How do you hold on to a surface that is mostly greasy helix, edged with lysines and a loop of exposed backbone? That is the problem posed by this site on a DUF433 domain-containing protein, where a partner has both nonpolar side chains to cover and polar groups to accommodate.

The target sequence: MNNITIDPTIRFGKPTIKGTRITVEEVIGALAGGMDFAEITKEYGLTKNQILFAVKYVAGWMQGEVTQKYEMLARC

The starting binder, a 74-residue minibinder: SMDEAEIVRSLRILVRLDEIEDKRRRRRAVRENRREFERMFERAERRARDPRERRRIERFKRFVFNTLRIIEED

Backbone model:
Amino acid sequence: MNNITIDPTIRFGKPTIKGTRITVEEVIGALAGGMDFAEITKEYGLTKNQILFAVKYVAGWMQGEVTQKYEMLARC
Amino acid sequence: SMDEAEIVRSLRILVRLDEIEDKRRRRRAVRENRREFERMFERAERRARDPRERRRIERFKRFVFNTLRIIEED
């Protein structure tokens, strides 16, 4: 299942939600910054599933299951 | 206060909760795990030594609880 895109021509190769230019980092930061679903939908135009794809990607990354590392959840 | 193992376990729980297809079972599991997360964050907040550590805990707490709300949503 290909729900996250890593493309050098999009956001300098940062993982993004498939079909958008919204990075996984942006979604995680929005959640960590206190935005609720309605606010994220208004700001980024993402569905519930798209938001949760970002969460699932980070969970897999933390387990060493993906090729890139994100440490933003362990940092402020 | 919060080590990598706690963060990884927290993320795994969120993924597992999202994978529950039955809405009633998912809501019940979210409620149960919300209580456990509340206790975890209380402990982490008590042990925090400086403002930077407190800010990291606060951000992760917001992330977890906002994600739980999204998972719970119909």

The binder meets the target mainly through its first and third helices. Each design mutates the running best, initially this starting binder, and is compared with it. All structures and effects here are predictions from a model, and none has been checked by experiment.

## Design 1: N66L

What happens when leucine replaces Asn66 in the binder's third helix?

Result: Predicted affinity is lower. Asn66 hydrogen bonds to the backbone of target Leu31 and Met35, and with leucine the model cannot place the binder reliably. Leucine is similar in size but has no amide, so it probably leaves those backbone groups without a partner.

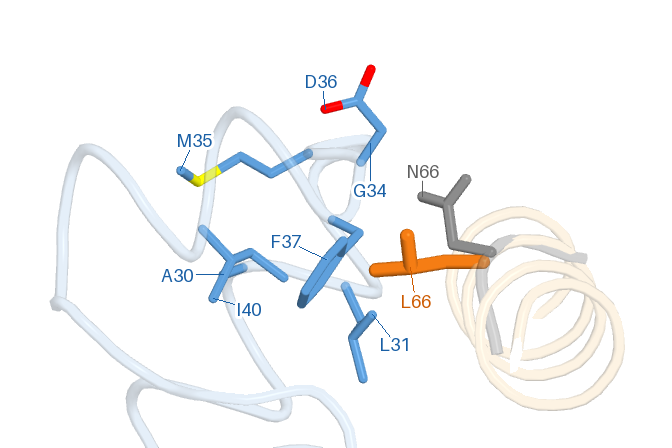
N66L overlaid on the earlier pose near target Leu31, Gly34 and Met35, with the old side chain gray, the new one orange and target residues blue. The close-ups each come from a single predicted structure, whose polar contacts are dashed; the text goes by what most predictions agree on, which may be fewer bonds.

## Design 2: V8A

How does the first helix respond when Val8 shrinks to alanine?

Result: This design comes out far ahead in the prediction and becomes the running best. Val8 rests against target Met62 and Gln63. Alanine makes no consistent contact here, but binder Glu4 now reaches Met62. The smaller side chain may let the helix settle more comfortably, and alanine also suits a helix better than branched valine does.

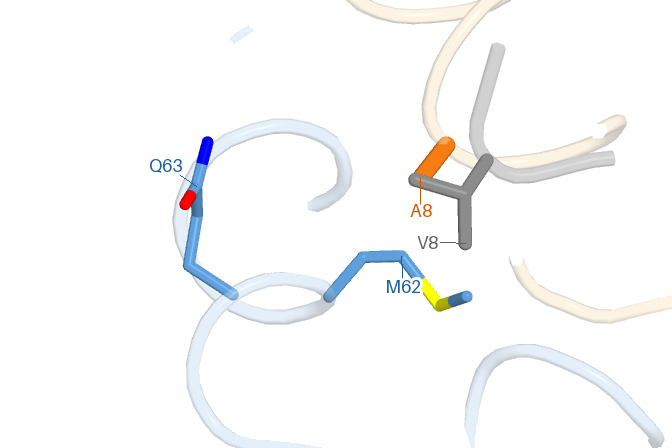
V8A beside target Met62 and Gln63.

## Design 3: R55K

Does it matter whether arginine or lysine supplies the charge at binder position 55, in the third helix?

Result: Predicted affinity is about the same. Arg55 touches target Cys76 in the starting design, but has no stable contact in the running best, and neither does lysine. Binder Glu4 slips off target Met62 at no evident cost. Arginine stays.

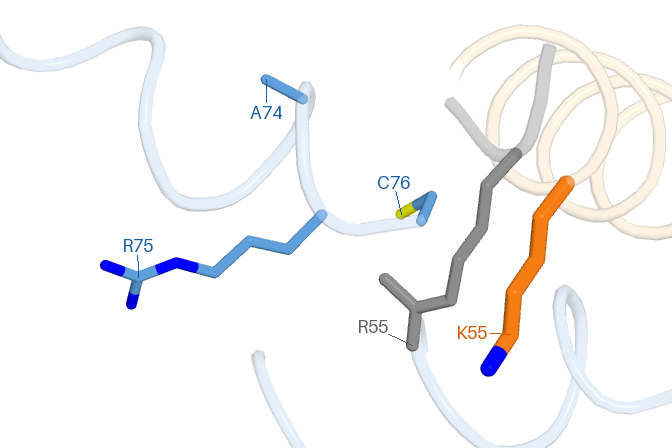
R55K near target Ala74, Arg75 and Cys76.

## Design 4: R56D

What about reversing the charge next door, at binder Arg56?

Result: The design comes out behind in the prediction. Neither Arg56 in the running best nor the aspartate holds a lasting contact with the target, so the interface offers no explanation. Aspartate is a poor helix former and may unsettle the binder itself.

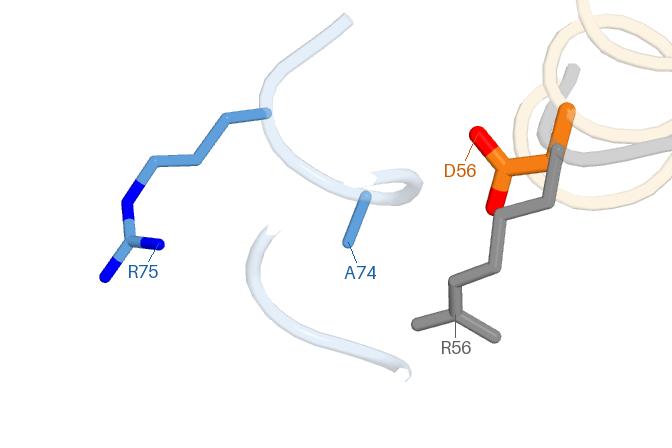
R56D near target Ala74 and Arg75.

## Design 5: R12Q

What does neutral glutamine do in place of Arg12 on the first helix?

Result: Predicted affinity is higher, and R12Q joins V8A in the running best. Arg12 only grazes target Gln63, whereas glutamine hydrogen bonds to the backbone of Ala59. Elsewhere, binder Glu4 gains a salt bridge to target Lys69, and binder Ile70 loses touch with Lys48. The benefit could come from the new bonds or simply from removing a long, charged side chain.

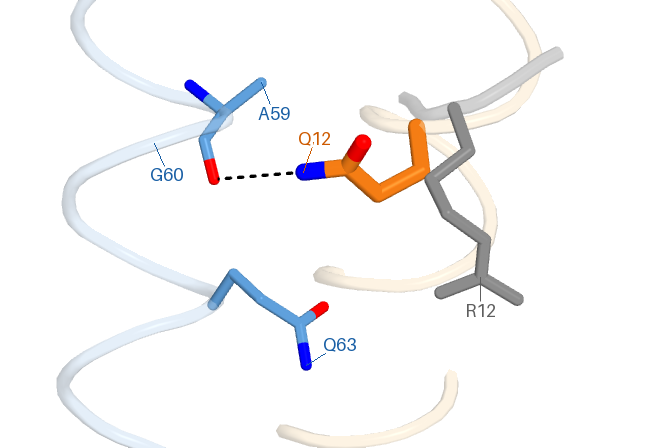
R12Q beside target Ala59, Gly60 and Gln63.

## Design 6: E4F

How does phenylalanine compare with Glu4, near the start of the first helix?

Result: It falls far behind in the prediction. The salt bridge to target Lys69 disappears, and the ring lies against Trp61, Met62, Glu65 and Val66. Far away, binder Ile70 gains contact with target Lys48 while binder Asn66 loses it with Gly34. Those distant changes suggest that accommodating a large nonpolar ring shifts the whole binder.

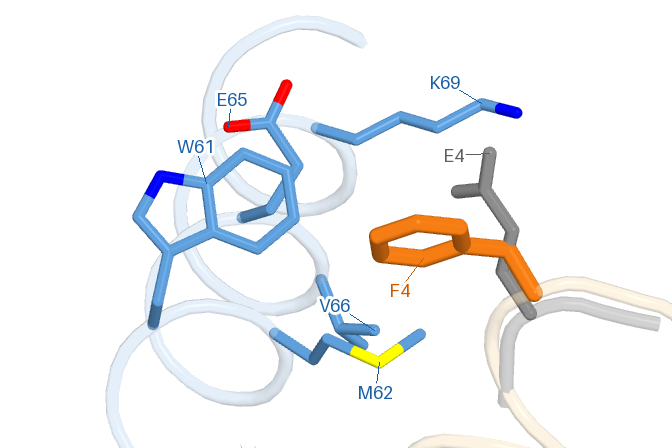
E4F among target Trp61, Met62, Glu65, Val66 and Lys69.

## Design 7: R62N

What changes when Arg62, in the third helix, becomes asparagine?

Result: Predicted affinity hardly moves, and arginine is kept. Arg62 leans on target Ala32. Asparagine does too, adding a hydrogen bond to its backbone and a contact with Gly34. Binder Asn66 loses its own contact with Gly34, and binder Ile70 regains target Lys48. The rearrangement seems to be an even trade.

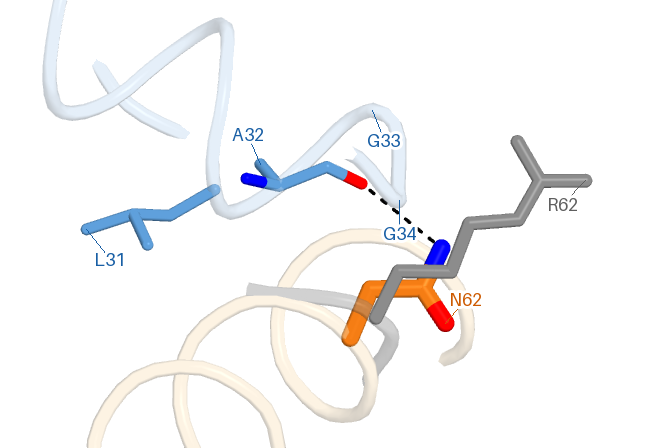
R62N beside target Ala32, Gly33 and Gly34.

## Design 8: R62W

And if the same position carries tryptophan?

Result: Predicted affinity is much lower. Where arginine meets target Ala32, tryptophan leaves the model with no dependable arrangement of the complex. Arginine can bend away and asparagine is small, but a broad, rigid ring may not fit against this turn of target backbone.

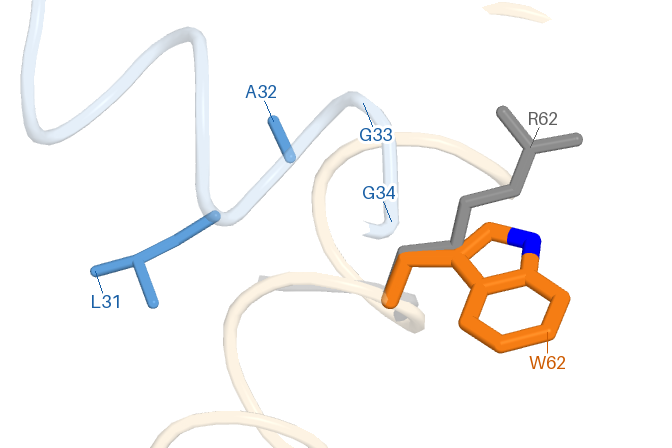
R62W overlaid on the earlier pose, beside target Leu31 through Gly34.

## Design 9: E73I

What does isoleucine do in place of Glu73, in the binder's tail?

Result: The design comes out ahead in the prediction, so E73I is carried forward. Glu73 touches target Phe37 and forms a backbone hydrogen bond with Lys48. Isoleucine keeps both and also nestles against Lys48. A lysine nearby might seem to call for an acid, but its long carbon stem and the ring of Phe37 plausibly make a better home for a nonpolar group.

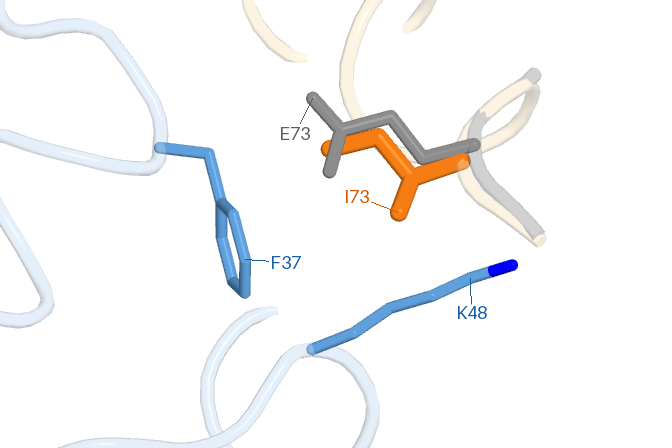
E73I beside target Phe37 and Lys48.

## Design 10: L11Q

How does glutamine fare in place of Leu11, on the first helix?

Result: Predicted affinity drops sharply. Leu11 sits against target Val58, Ala59 and Met62, and with glutamine the model finds no convincing way to dock the binder. A polar amide in this greasy patch would likely give up its water and get no hydrogen bonds in return.

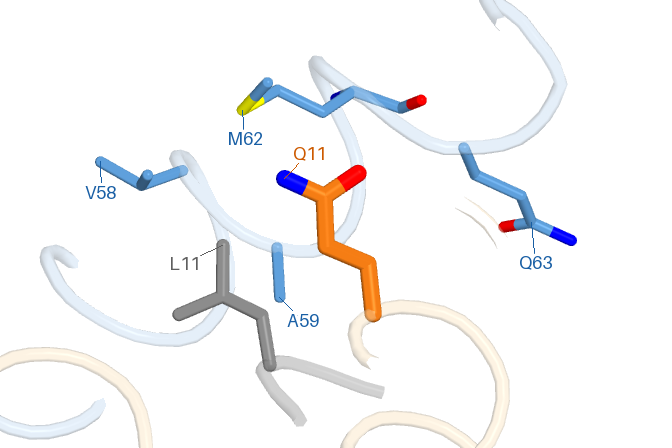
L11Q beside target Val58, Ala59, Met62 and Gln63.

## Design 11: A5T

What is the effect of threonine at Ala5, early in the first helix?

Result: The prediction is level, and alanine stays. Ala5 just brushes target Val66, while threonine brushes both Val66 and Tyr70. Such glancing contacts probably bury too little surface to matter.

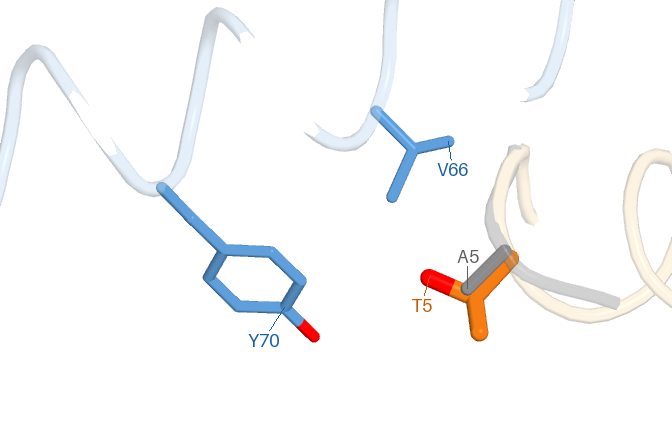
A5T near target Val66 and Tyr70.

## Design 12: R62N

Does asparagine at binder position 62 behave differently now that Ile73 is in place?

Result: Once more, predicted affinity is essentially unchanged. Asparagine again keeps the contact with target Ala32, bonds to its backbone and reaches Gly34, while binder Ile70 picks up Lys48. An added hydrogen bond need not pay, perhaps because it replaces one to water. Arg62 remains.

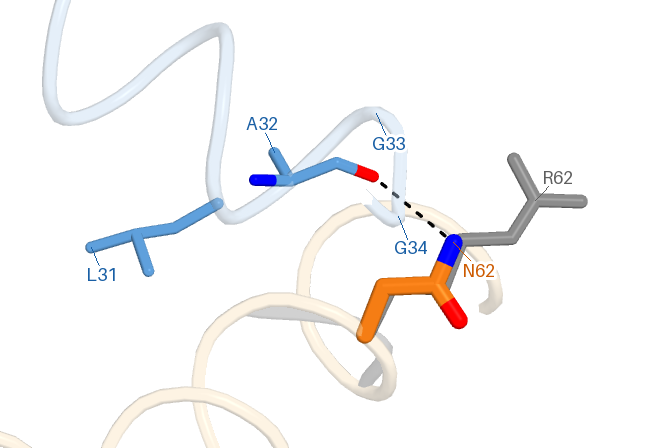
R62N in the Ile73 binder, beside target Ala32, Gly33 and Gly34.

## Design 13: L11V

What if binder Leu11 is shortened to valine?

Result: The two tie in the prediction, and leucine is retained. Valine no longer reaches target Val58 but still covers Ala59 and Met62. Set beside glutamine, this suggests that nonpolar character matters more here than exact length.

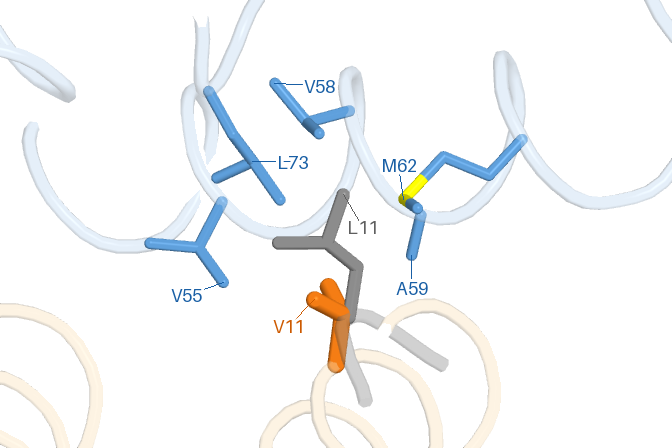
L11V near target Val55, Val58, Ala59 and Met62.

## Design 14: R59M

What happens when Arg59, in the third helix, becomes uncharged methionine?

Result: Predicted affinity holds steady. Both side chains lie against target Ala32, whose methyl group has no use for a charge. Methionine presumably stands in for the carbon stem of arginine. The running best keeps Arg59.

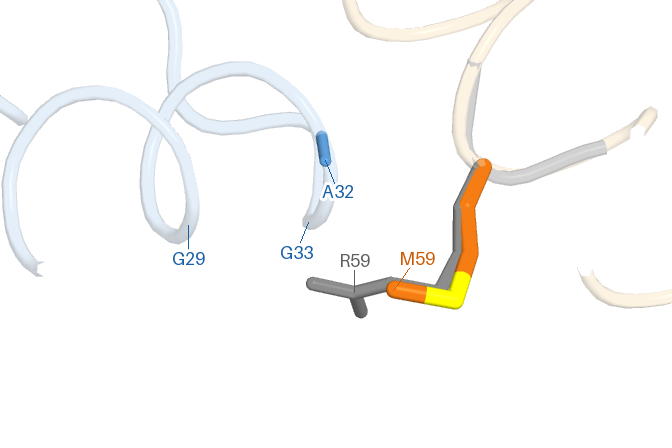
R59M near target Gly29, Ala32 and Gly33.

## Design 15: A5V

How does valine compare with alanine at binder position 5?

Result: It comes out neither ahead nor behind in the prediction, and is not adopted. Like alanine, valine only skims target Val66. Together with threonine, it marks this as a tolerant spot on the rim.

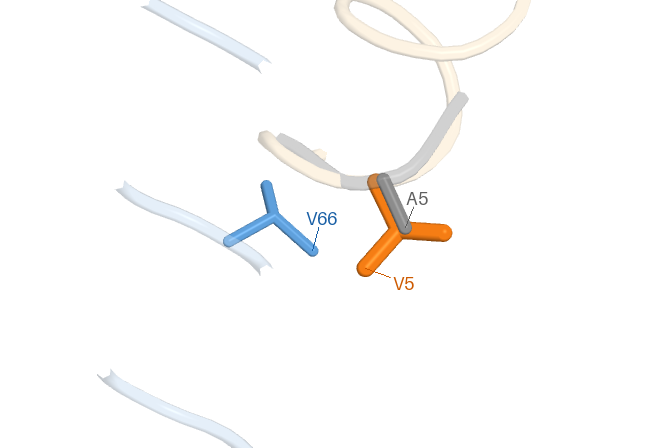
A5V near target Val66.

## Design 16: Q12A

What follows from trimming binder Gln12 to alanine?

Result: Predicted affinity is much the same. The hydrogen bond to the backbone of target Ala59 goes, and alanine makes no regular contact in its place. The earlier gain from R12Q therefore probably owes more to removing arginine than to making that bond. Gln12 stays.

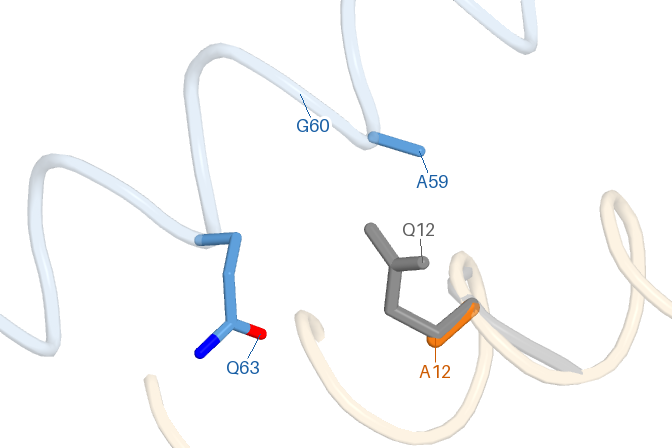
Q12A beside target Ala59, Gly60 and Gln63.

## Design 17: D18V

What does valine do in place of Asp18, farther along the first helix?

Result: This design comes out behind in the prediction. Aspartate lightly touches target Lys48 and Leu52. Valine presses against Leu52, and binder Glu19 gains a salt bridge to target Lys56. However, binder Glu4, Ile7 and Leu11 lose their respective contacts with target Lys69, Met62 and Val58. The helix may be tilting, gaining at one end and lifting at the other.

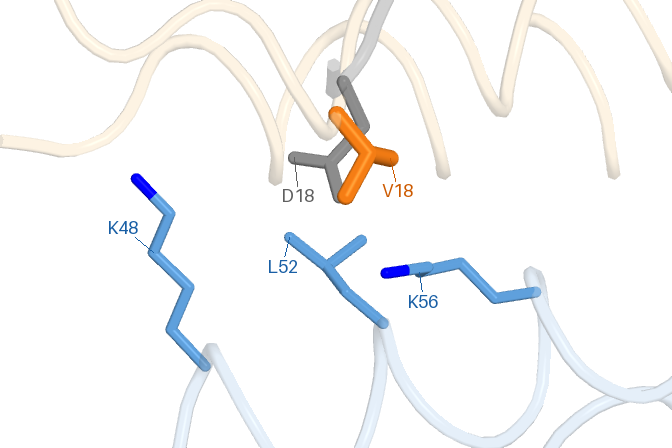
D18V near target Lys48, Leu52 and Lys56.

## Design 18: R59Q

How does glutamine compare with binder Arg59?

Result: There is no real change in predicted affinity, so arginine stays. Glutamine makes only a faint contact with target Ala32, where arginine makes a firm one. With methionine also tolerated, neither the charge nor that close contact appears essential.

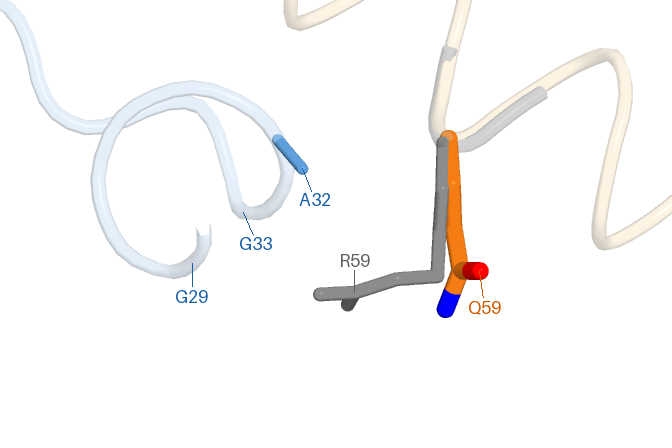
R59Q near target Gly29, Ala32 and Gly33.

## Design 19: E4H

What happens with histidine in place of binder Glu4?

Result: The prediction is even, and Glu4 is kept. Histidine preserves the contact with target Met62, giving up both the salt bridge to Lys69 and an unfavorable closeness to Glu65. These may cancel. Since the salt bridge can go without harm, the penalty for phenylalanine more likely reflects its larger, greasier ring.

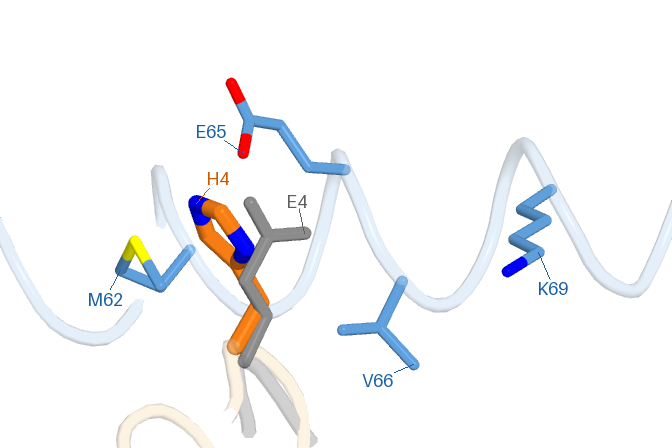
E4H near target Met62, Glu65, Val66 and Lys69.

## What this target wants

The best design overall is V8A/R12Q/E73I, which comes out far ahead of the start in predicted affinity and has a confidently modelled interface.

Its sequence: SMDEAEIARSLQILVRLDEIEDKRRRRRAVRENRREFERMFERAERRARDPRERRRIERFKRFVFNTLRIIEID

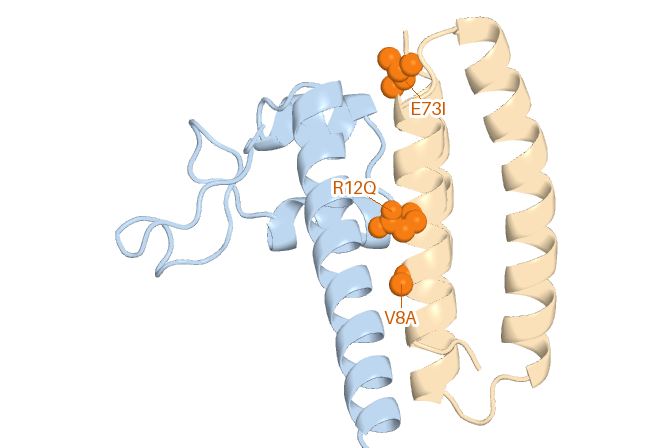
The final complex, with the target pale blue, the binder pale orange and the side chains that differ from the start as orange spheres.

The predictions favor a nonpolar center. Binder Ile7, Ala8 and Leu11 gather around target Met62, with leucine or valine suiting position 11. On the third helix, Phe63 covers target Ile28, Leu31, Ala32 and Val55, and Thr67, Ile70 and Ile71 extend the contact across Val55, Ile51 and Leu52, though these binder positions are never varied here. In the tail, isoleucine is preferred to glutamate at position 73, against target Phe37 and Lys48.

They also favor asparagine at binder position 66, paired with the backbone of target Leu31 and Met35, a small side chain at 8, and glutamine or alanine over arginine at 12. Binder positions 5, 55 and 59 accept the substitutions tried.

The changes to avoid, by these predictions, are a polar amide at binder position 11, leucine at 66, large nonpolar rings at 4 or 62, valine at 18 and aspartate at 56. Throughout, the model favors side chains that let both helices sit comfortably over those that merely add a contact.